# Substitutions in a nanobody against a bacterial nucleotidyltransferase domain

The target is a nucleotidyltransferase domain-containing protein from a Blastocatellia bacterium.

Target sequence: MTSIPARRPNEPLRSAMPSFSSVTIEYFPNRRVWDALRAFVQQVRARHPEVERAIVFGSLVRNEAVPGSDVDLLLVLRESSLPFLDRLPVYTPSDFPVPVDVFPYTREEFARLLEERNPFLQRALSEGKEISGSEGE

Starting nanobody, numbered sequentially: EVQLVESGGGVVQPGGSLRLSCAASGSDFSRSVMAWYRQAPGKQRELVALIFGAGFIISADSVKGRFTISRVNAKDTVYLQMNSLRPEDTALYYCYMWNPASPDNEAYWGQGTLVTVSS

Modelled complex:
């Protein structure tokens, strides 16, 4: 039969919410998050021309908006003189409407992750959506 | 007040194993980036491994295959399992925590736990 035929045959059985659910009375507005993400990517490319690619993945791309499920954003940088952890404050937005994890890898590091068949990168590329730069085509 | 307390360091022979722990308090652990750094005498502090709140892991090339970072959010604790230890792994190991929602304001370091690998 159907996999979830009716968790809610009627409203009274929605045990919605005392634990996780106080958050679930909120509609998660994917469009607002997507607009903020596009705006951020445009800004970060303008401030940091070393940013060559931006790939979003994770729950936003899967359209699974739950609390604690966030934006995962892979940036490919032409180069960086900073150790990875020091890049995080540079490329992570401070005023984003949901939690966001930014992964600012250099082109060289990205290539090595591909060569290693890194599970993180394989997931990002298989389900990710690239946000194109308007100028670079 | 955020506190990071490392434990698990000690003296071990080459090829041995140790498990480091870092217990965090006073912060939103589940959303934080956690990391282990190490500093050998006369050297700069270097990243060993880090783990994002969602569980993504980055490790230094020098420790890949030997060290594994993990976290248990219910315990506000991050771990470093160190296997196949070598003399060059001798260092003071530091726990690091950074909240990506407030990147300028919430980076914290532990006091460090000493690992000595001697033949």
């Amino acid at each position: 039969m159907t996999s979830i035929p009716a968790r809610r045959p009627n409203e009274p059985l929605r045990s919605a919410m005392p634990s996780f659910s106080s958050v679930t009375i909120e509609y998660f507005p994917n469009r607002r998050v997507w607009d903020a993400l596009r705006a951020f990517v445009q800004q970060v490319r303008a401030r940091h021309p070393e940013v060559e690619r931006a790939i979003v993945f994770g729950s936003l791309v899967r359209n699974e908006a739950v609390p604690g499920s966030d934006v995962d954003l892979l940036l490919v940088l032409r180069e960086s003189s900073l150790p990875f952890l020091d890049r995080l404050p540079v490329y992570t937005p401070s005023d984003f409407p949901v939690p966001v994890d930014v992964f600012p890898y250099t082109r060289e590091e990205f290539a090595r992750l591909l060569e290693e068949r890194n599970p993180f990168l394989q997931r990002a590329l298989s389900e990710g959506k690239e946000i194109s730069g308007s100028e670079g085509e | 007040e955020v506190q990071l307390v490392e434990s698990g360091g000690g003296v071990v022979q080459p090829g041995g194993s140790l498990r480091l722990s870092c217990a965090a308090s006073g912060s939103d652990f589940s959303r934080s980036v956690m990391a282990w750094y190490r500093q050998a005498p006369g050297k700069q502090r270097e990243l060993v491994a880090l783990i994002f709140g969602a569980g993504f892991i980055i490790s230094a090339d020098s420790v890949k295959g030997r060290f594994t970072i993990s976290r248990v959010n219910a315990k506000d604790t991050v771990y470093l399992q160190m296997n196949s230890l070598r003399p060059e792994d001798t260092a003071l190991y530091y726990c690091y925590m950074w909240n990506p929602a407030s990147p300028d304001n919430e980076a914290y370091w532990g006091q460090g736990t000493l690992v000595t690998v001697s033949s």

All structures and binding outcomes here are computed predictions, and none has been measured.

## 1. How does V33Y affect complex formation?

Result: Complex formation is predicted to be disfavoured. The binder's Val33, in CDR1, packs against target Leu88. Tyrosine keeps that contact and hydrogen-bonds to target Asp101, but the pose shifts, suggesting that the ring needs more room than the site offers.

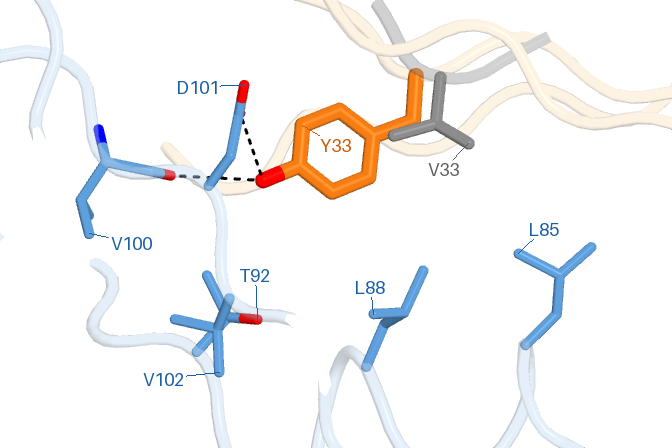
V33Y near target Leu88 and Asp101, with the old side chain gray, the new one orange and target residues blue. Each close-up shows one of several predicted models, with close polar atoms joined by dashes; some don't hold up in repeat predictions, and the text doesn't count them.

## 2. Does Y96I/W98N enhance binding?

Result: No, predicted binding falls. In the parent sequence's CDR3, Tyr96 rests on target Leu85, while Trp98 covers target Leu88, Pro89 and Thr92. Without these rings, no reliable pose emerges. Lost hydrophobic coverage is a plausible cause, though neither substitution can be singled out.

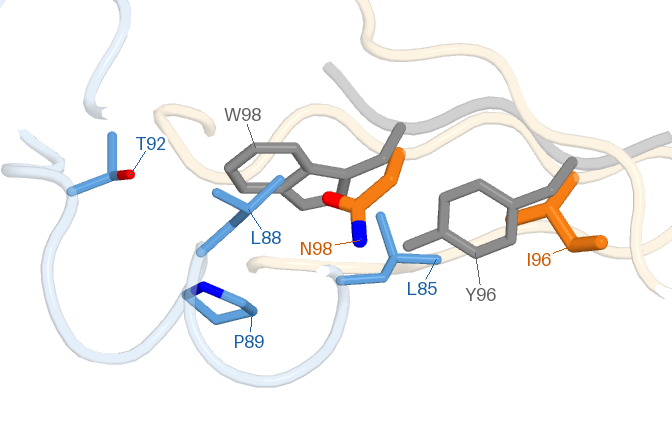
Y96I/W98N beside target Leu85, Leu88, Pro89 and Thr92.

## 3. Does F52H/I58P weaken or strengthen the grip?

Result: It weakens the predicted grip. In CDR2, Phe52 touches target Phe84, Leu88, Asp101 and Phe103, and Ile58 meets target Phe84 and Tyr105. The variant's placement is uncertain. Histidine is more polar and proline constrains the backbone, so either could disturb this packing.

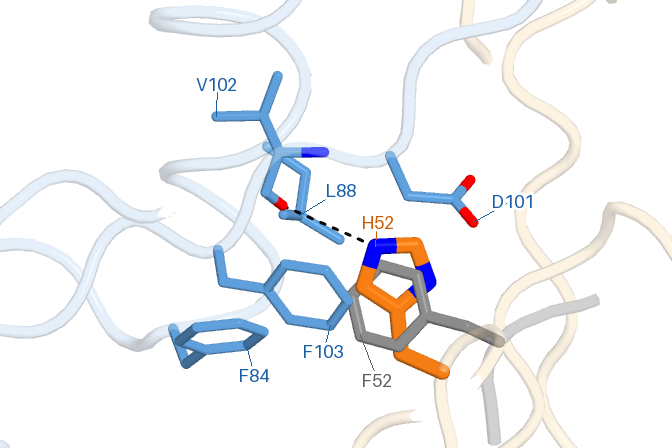
F52H among target Phe84, Leu88, Asp101 and Phe103.

## 4. How would binding shift with Y96D?

Result: It is predicted to weaken sharply. The binder loses the ring that lies against target Leu85, and no dependable pose remains. A short, charged aspartate is probably a poor partner for leucine.

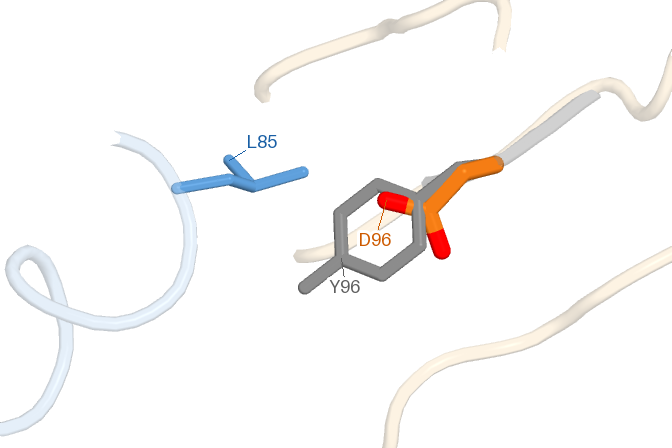
Y96D overlaid on the parent's pose, beside target Leu85.

## 5. Is N99D likely to make the binder stickier?

Result: Yes, it is predicted to be stickier. Neither asparagine nor aspartate at this CDR3 position touches the target consistently, so contacts do not explain the gain. N99D is carried forward into the parent sequence.

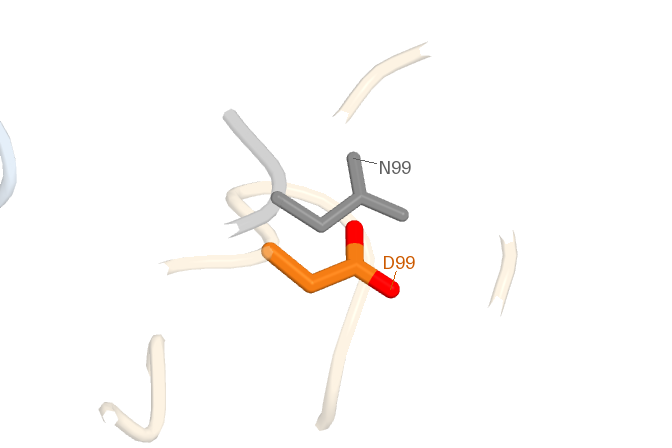
N99D, with no target residue close enough to draw.

## 6. What does V33A do to complex formation?

Result: Complex formation is predicted to be strongly disfavoured. Alanine lacks two of the carbons valine offers to target Leu88, and the binder cannot be placed with confidence. Since tyrosine also fared worse, this site seems to need a close fit.

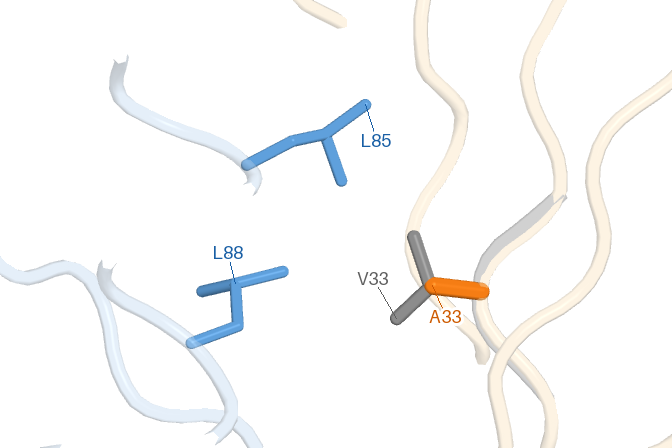
V33A overlaid on the parent's pose, near target Leu85 and Leu88.

## 7. Does P100I improve binding?

Result: No, predicted binding drops steeply. The binder's Pro100 only grazes target Thr92 and Ser94, yet isoleucine leaves the pose unresolved. Such light contacts explain little, but proline's rigidity may help hold CDR3 in shape.

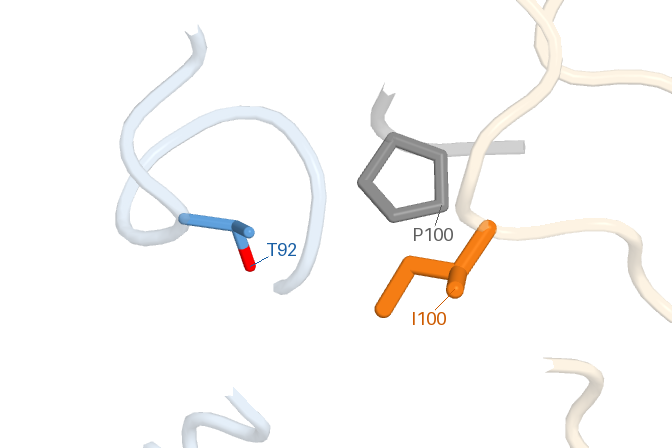
P100I near target Thr92.

## 8. Does V33I loosen or tighten the grip?

Result: It loosens the modelled grip greatly. Valine packs against target Leu88, whereas isoleucine merely brushes Leu85 and Leu88 despite its extra carbon. Shape appears to matter here as well as hydrophobicity.

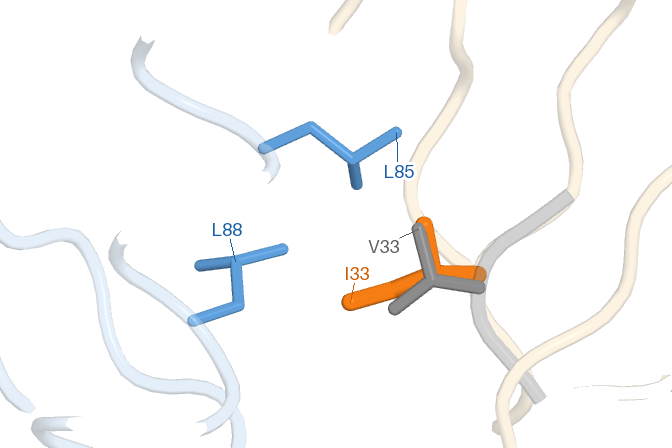
V33I beside target Leu85 and Leu88.

## 9. How would binding change with F52L?

Result: It is expected to weaken greatly. Leucine is still hydrophobic, but the design has no convincing pose. Phenylalanine's broad, flat ring may be needed to span target Phe84, Leu88, Asp101 and Phe103.

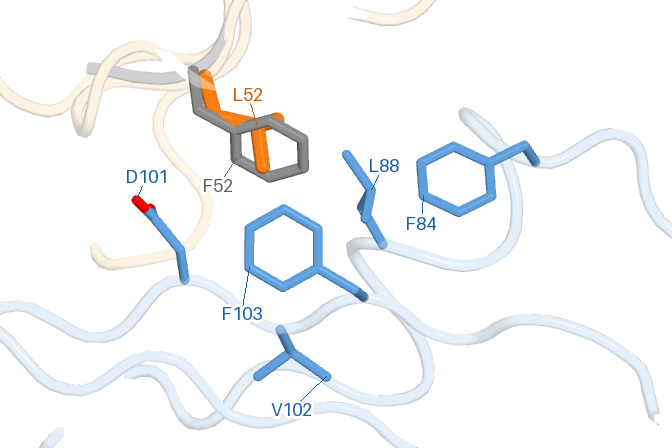
F52L overlaid on the parent's pose, among target Phe84, Leu88, Asp101 and Phe103.

## 10. Would F56S make the binder stickier?

Result: No, it is predicted to be far less sticky. In CDR2, Phe56 lies against target Phe103 and Phe120. Serine still touches Phe103 and hydrogen-bonds to target Asp72 and Asp101, but loses Phe120.

Elsewhere, the binder's Leu47 leaves target Leu85 and its Leu50 leaves target Phe84. The new hydrogen bonds apparently cannot make up for the lost packing.

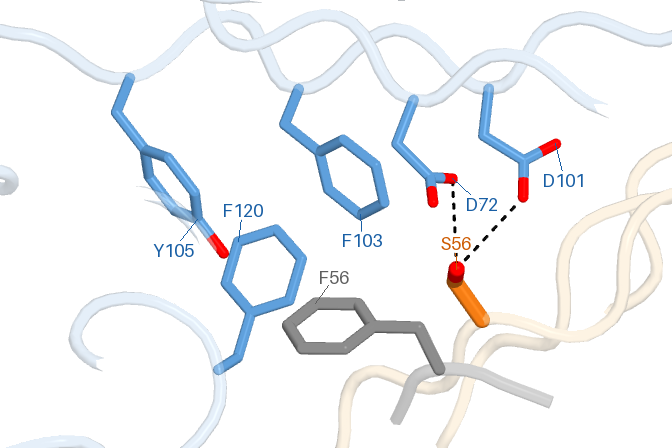
F56S among target Asp72, Asp101, Phe103 and Phe120.

## 11. How does F56Y/I58M affect complex formation?

Result: Complex formation is predicted to be strongly favoured. Tyr56 keeps the ring contacts with target Phe103 and Phe120, adding packing and a hydrogen bond with target Arg123. In the current parent, Ile58 contacts only target Phe84, while the longer, flexible Met58 also reaches target Tyr105.

Both substitutions extend existing packing, so either or both may account for the gain. The pair joins N99D in the parent sequence.

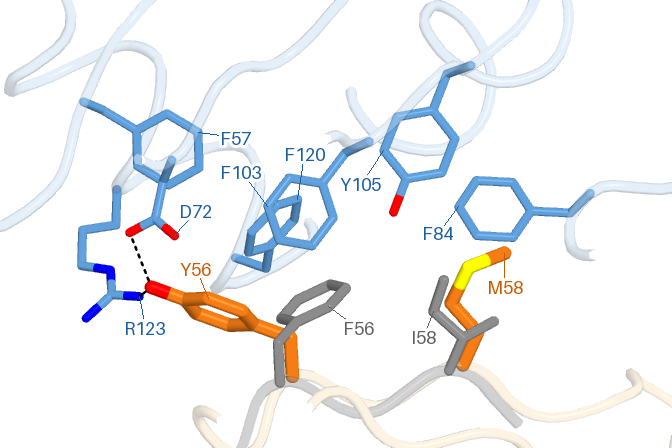
F56Y/I58M with target Phe84, Phe103, Tyr105, Phe120 and Arg123.

## 12. Does V33L/Y56D enhance binding?

Result: No, computed binding falls sharply, and no trustworthy pose is found. Leucine changes the shape facing target Leu88, while aspartate removes the ring that meets target Phe103, Phe120 and Arg123. The added negative charge may also sit badly near target Asp72, but the two substitutions' effects cannot be separated.

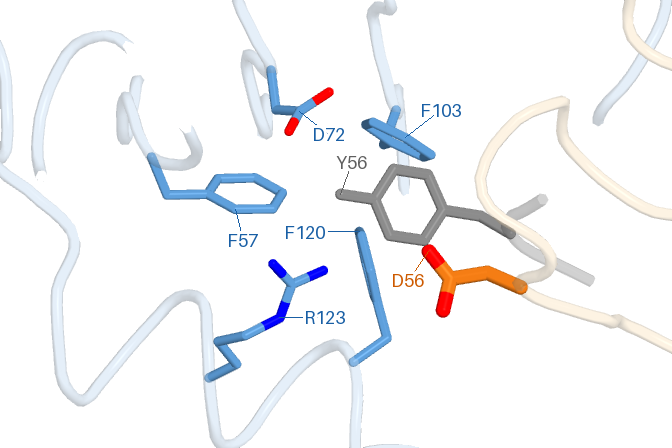
Y56D near target Asp72, Phe103, Phe120 and Arg123.

## 13. Does R31P weaken or strengthen the grip?

Result: It weakens the predicted grip. The binder's Arg31, in CDR1, leans on Pro99 in a target loop, while its replacement makes no lasting contact. Proline probably lacks the reach and may also reshape CDR1.

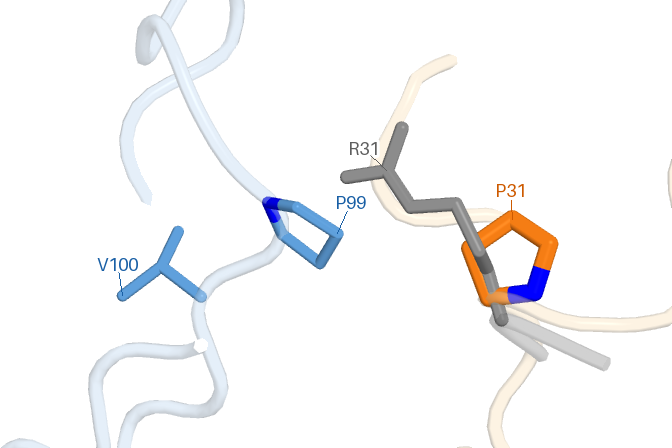
R31P near target Pro99 and Val100.

## 14. How would binding shift with Y96Q?

Result: It is predicted to weaken substantially. Glutamine packs against target Leu85 just as tyrosine does, so the contacts alone do not explain the drop. Together with Y96D, this suggests that a broad ring covers the leucine better than a smaller polar side chain.

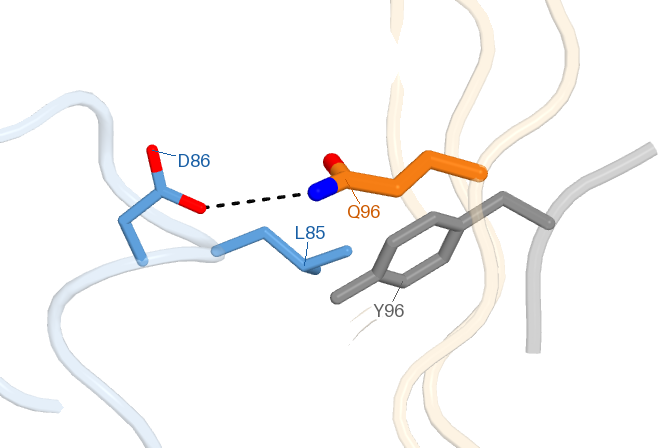
Y96Q beside target Leu85 and Asp86.

## 15. Is F52Q/Y56A likely to make the binder stickier?

Result: No, it is predicted to be much less sticky. Gln52 keeps target Leu88 and Asp101 and hydrogen-bonds to the backbone of target Val102, but gives up Phe84 and Phe103. Ala56 retains target Phe103 while losing Phe120 and Arg123.

The pose shifts, with the binder's Ala54 and Ala56 both touching target Asp101 and forming backbone hydrogen bonds to it. The salt bridge from binder Asp61 to target Arg112 is lost. Again, new hydrogen bonds seem a poor trade for aromatic packing.

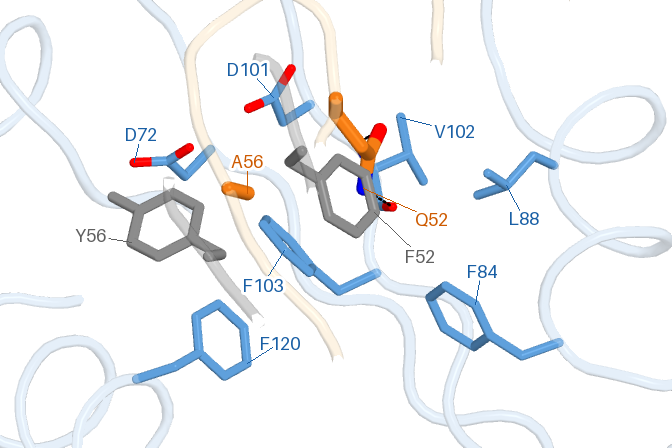
F52Q/Y56A among target Phe84, Leu88, Asp101, Val102, Phe103 and Phe120.

## What this target wants from a binder

The best design is the eleventh, carrying F56Y/I58M/N99D. Its predicted binding is far better than the starting nanobody's, although the modelled interface is only moderately certain.

Final sequence: EVQLVESGGGVVQPGGSLRLSCAASGSDFSRSVMAWYRQAPGKQRELVALIFGAGYIMSADSVKGRFTISRVNAKDTVYLQMNSLRPEDTALYYCYMWDPASPDNEAYWGQGTLVTVSS

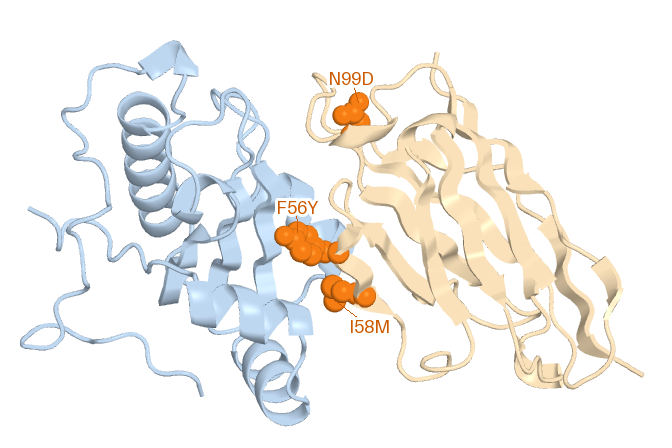
The final complex, with the target pale blue, the binder pale orange and the changed side chains as orange spheres.

The predictions favour broad hydrophobic coverage of the target's helical Phe84, Leu85 and Leu88 and its strand residue Phe103. The binder's aromatic Phe52 bridges these two regions, Tyr96 covers target Leu85, and Trp98 spans target Leu88, Pro89 and Thr92, though Trp98 was never changed alone. Compact Val33 suits target Leu88 better than any replacement tried.

In CDR2, the favoured pair is Tyr56, with a ring for target Phe103 and Phe120 and a hydroxyl that can bond to Arg123, and Met58, reaching target Phe84 and Tyr105. The binder's Arg31, Asp99 and Pro100 are also preferred despite little or no contact.

In the framework, the binder's Tyr37 and Leu47 add packing on target Leu85, while Asp61 and Lys64 form salt bridges with target Arg112 and Glu116, respectively. None of these positions was varied.

The predictions argue against resizing the binder's Val33, replacing its Pro100, introducing proline at position 31, or trading its interface rings for smaller or polar side chains, even when those add hydrogen bonds.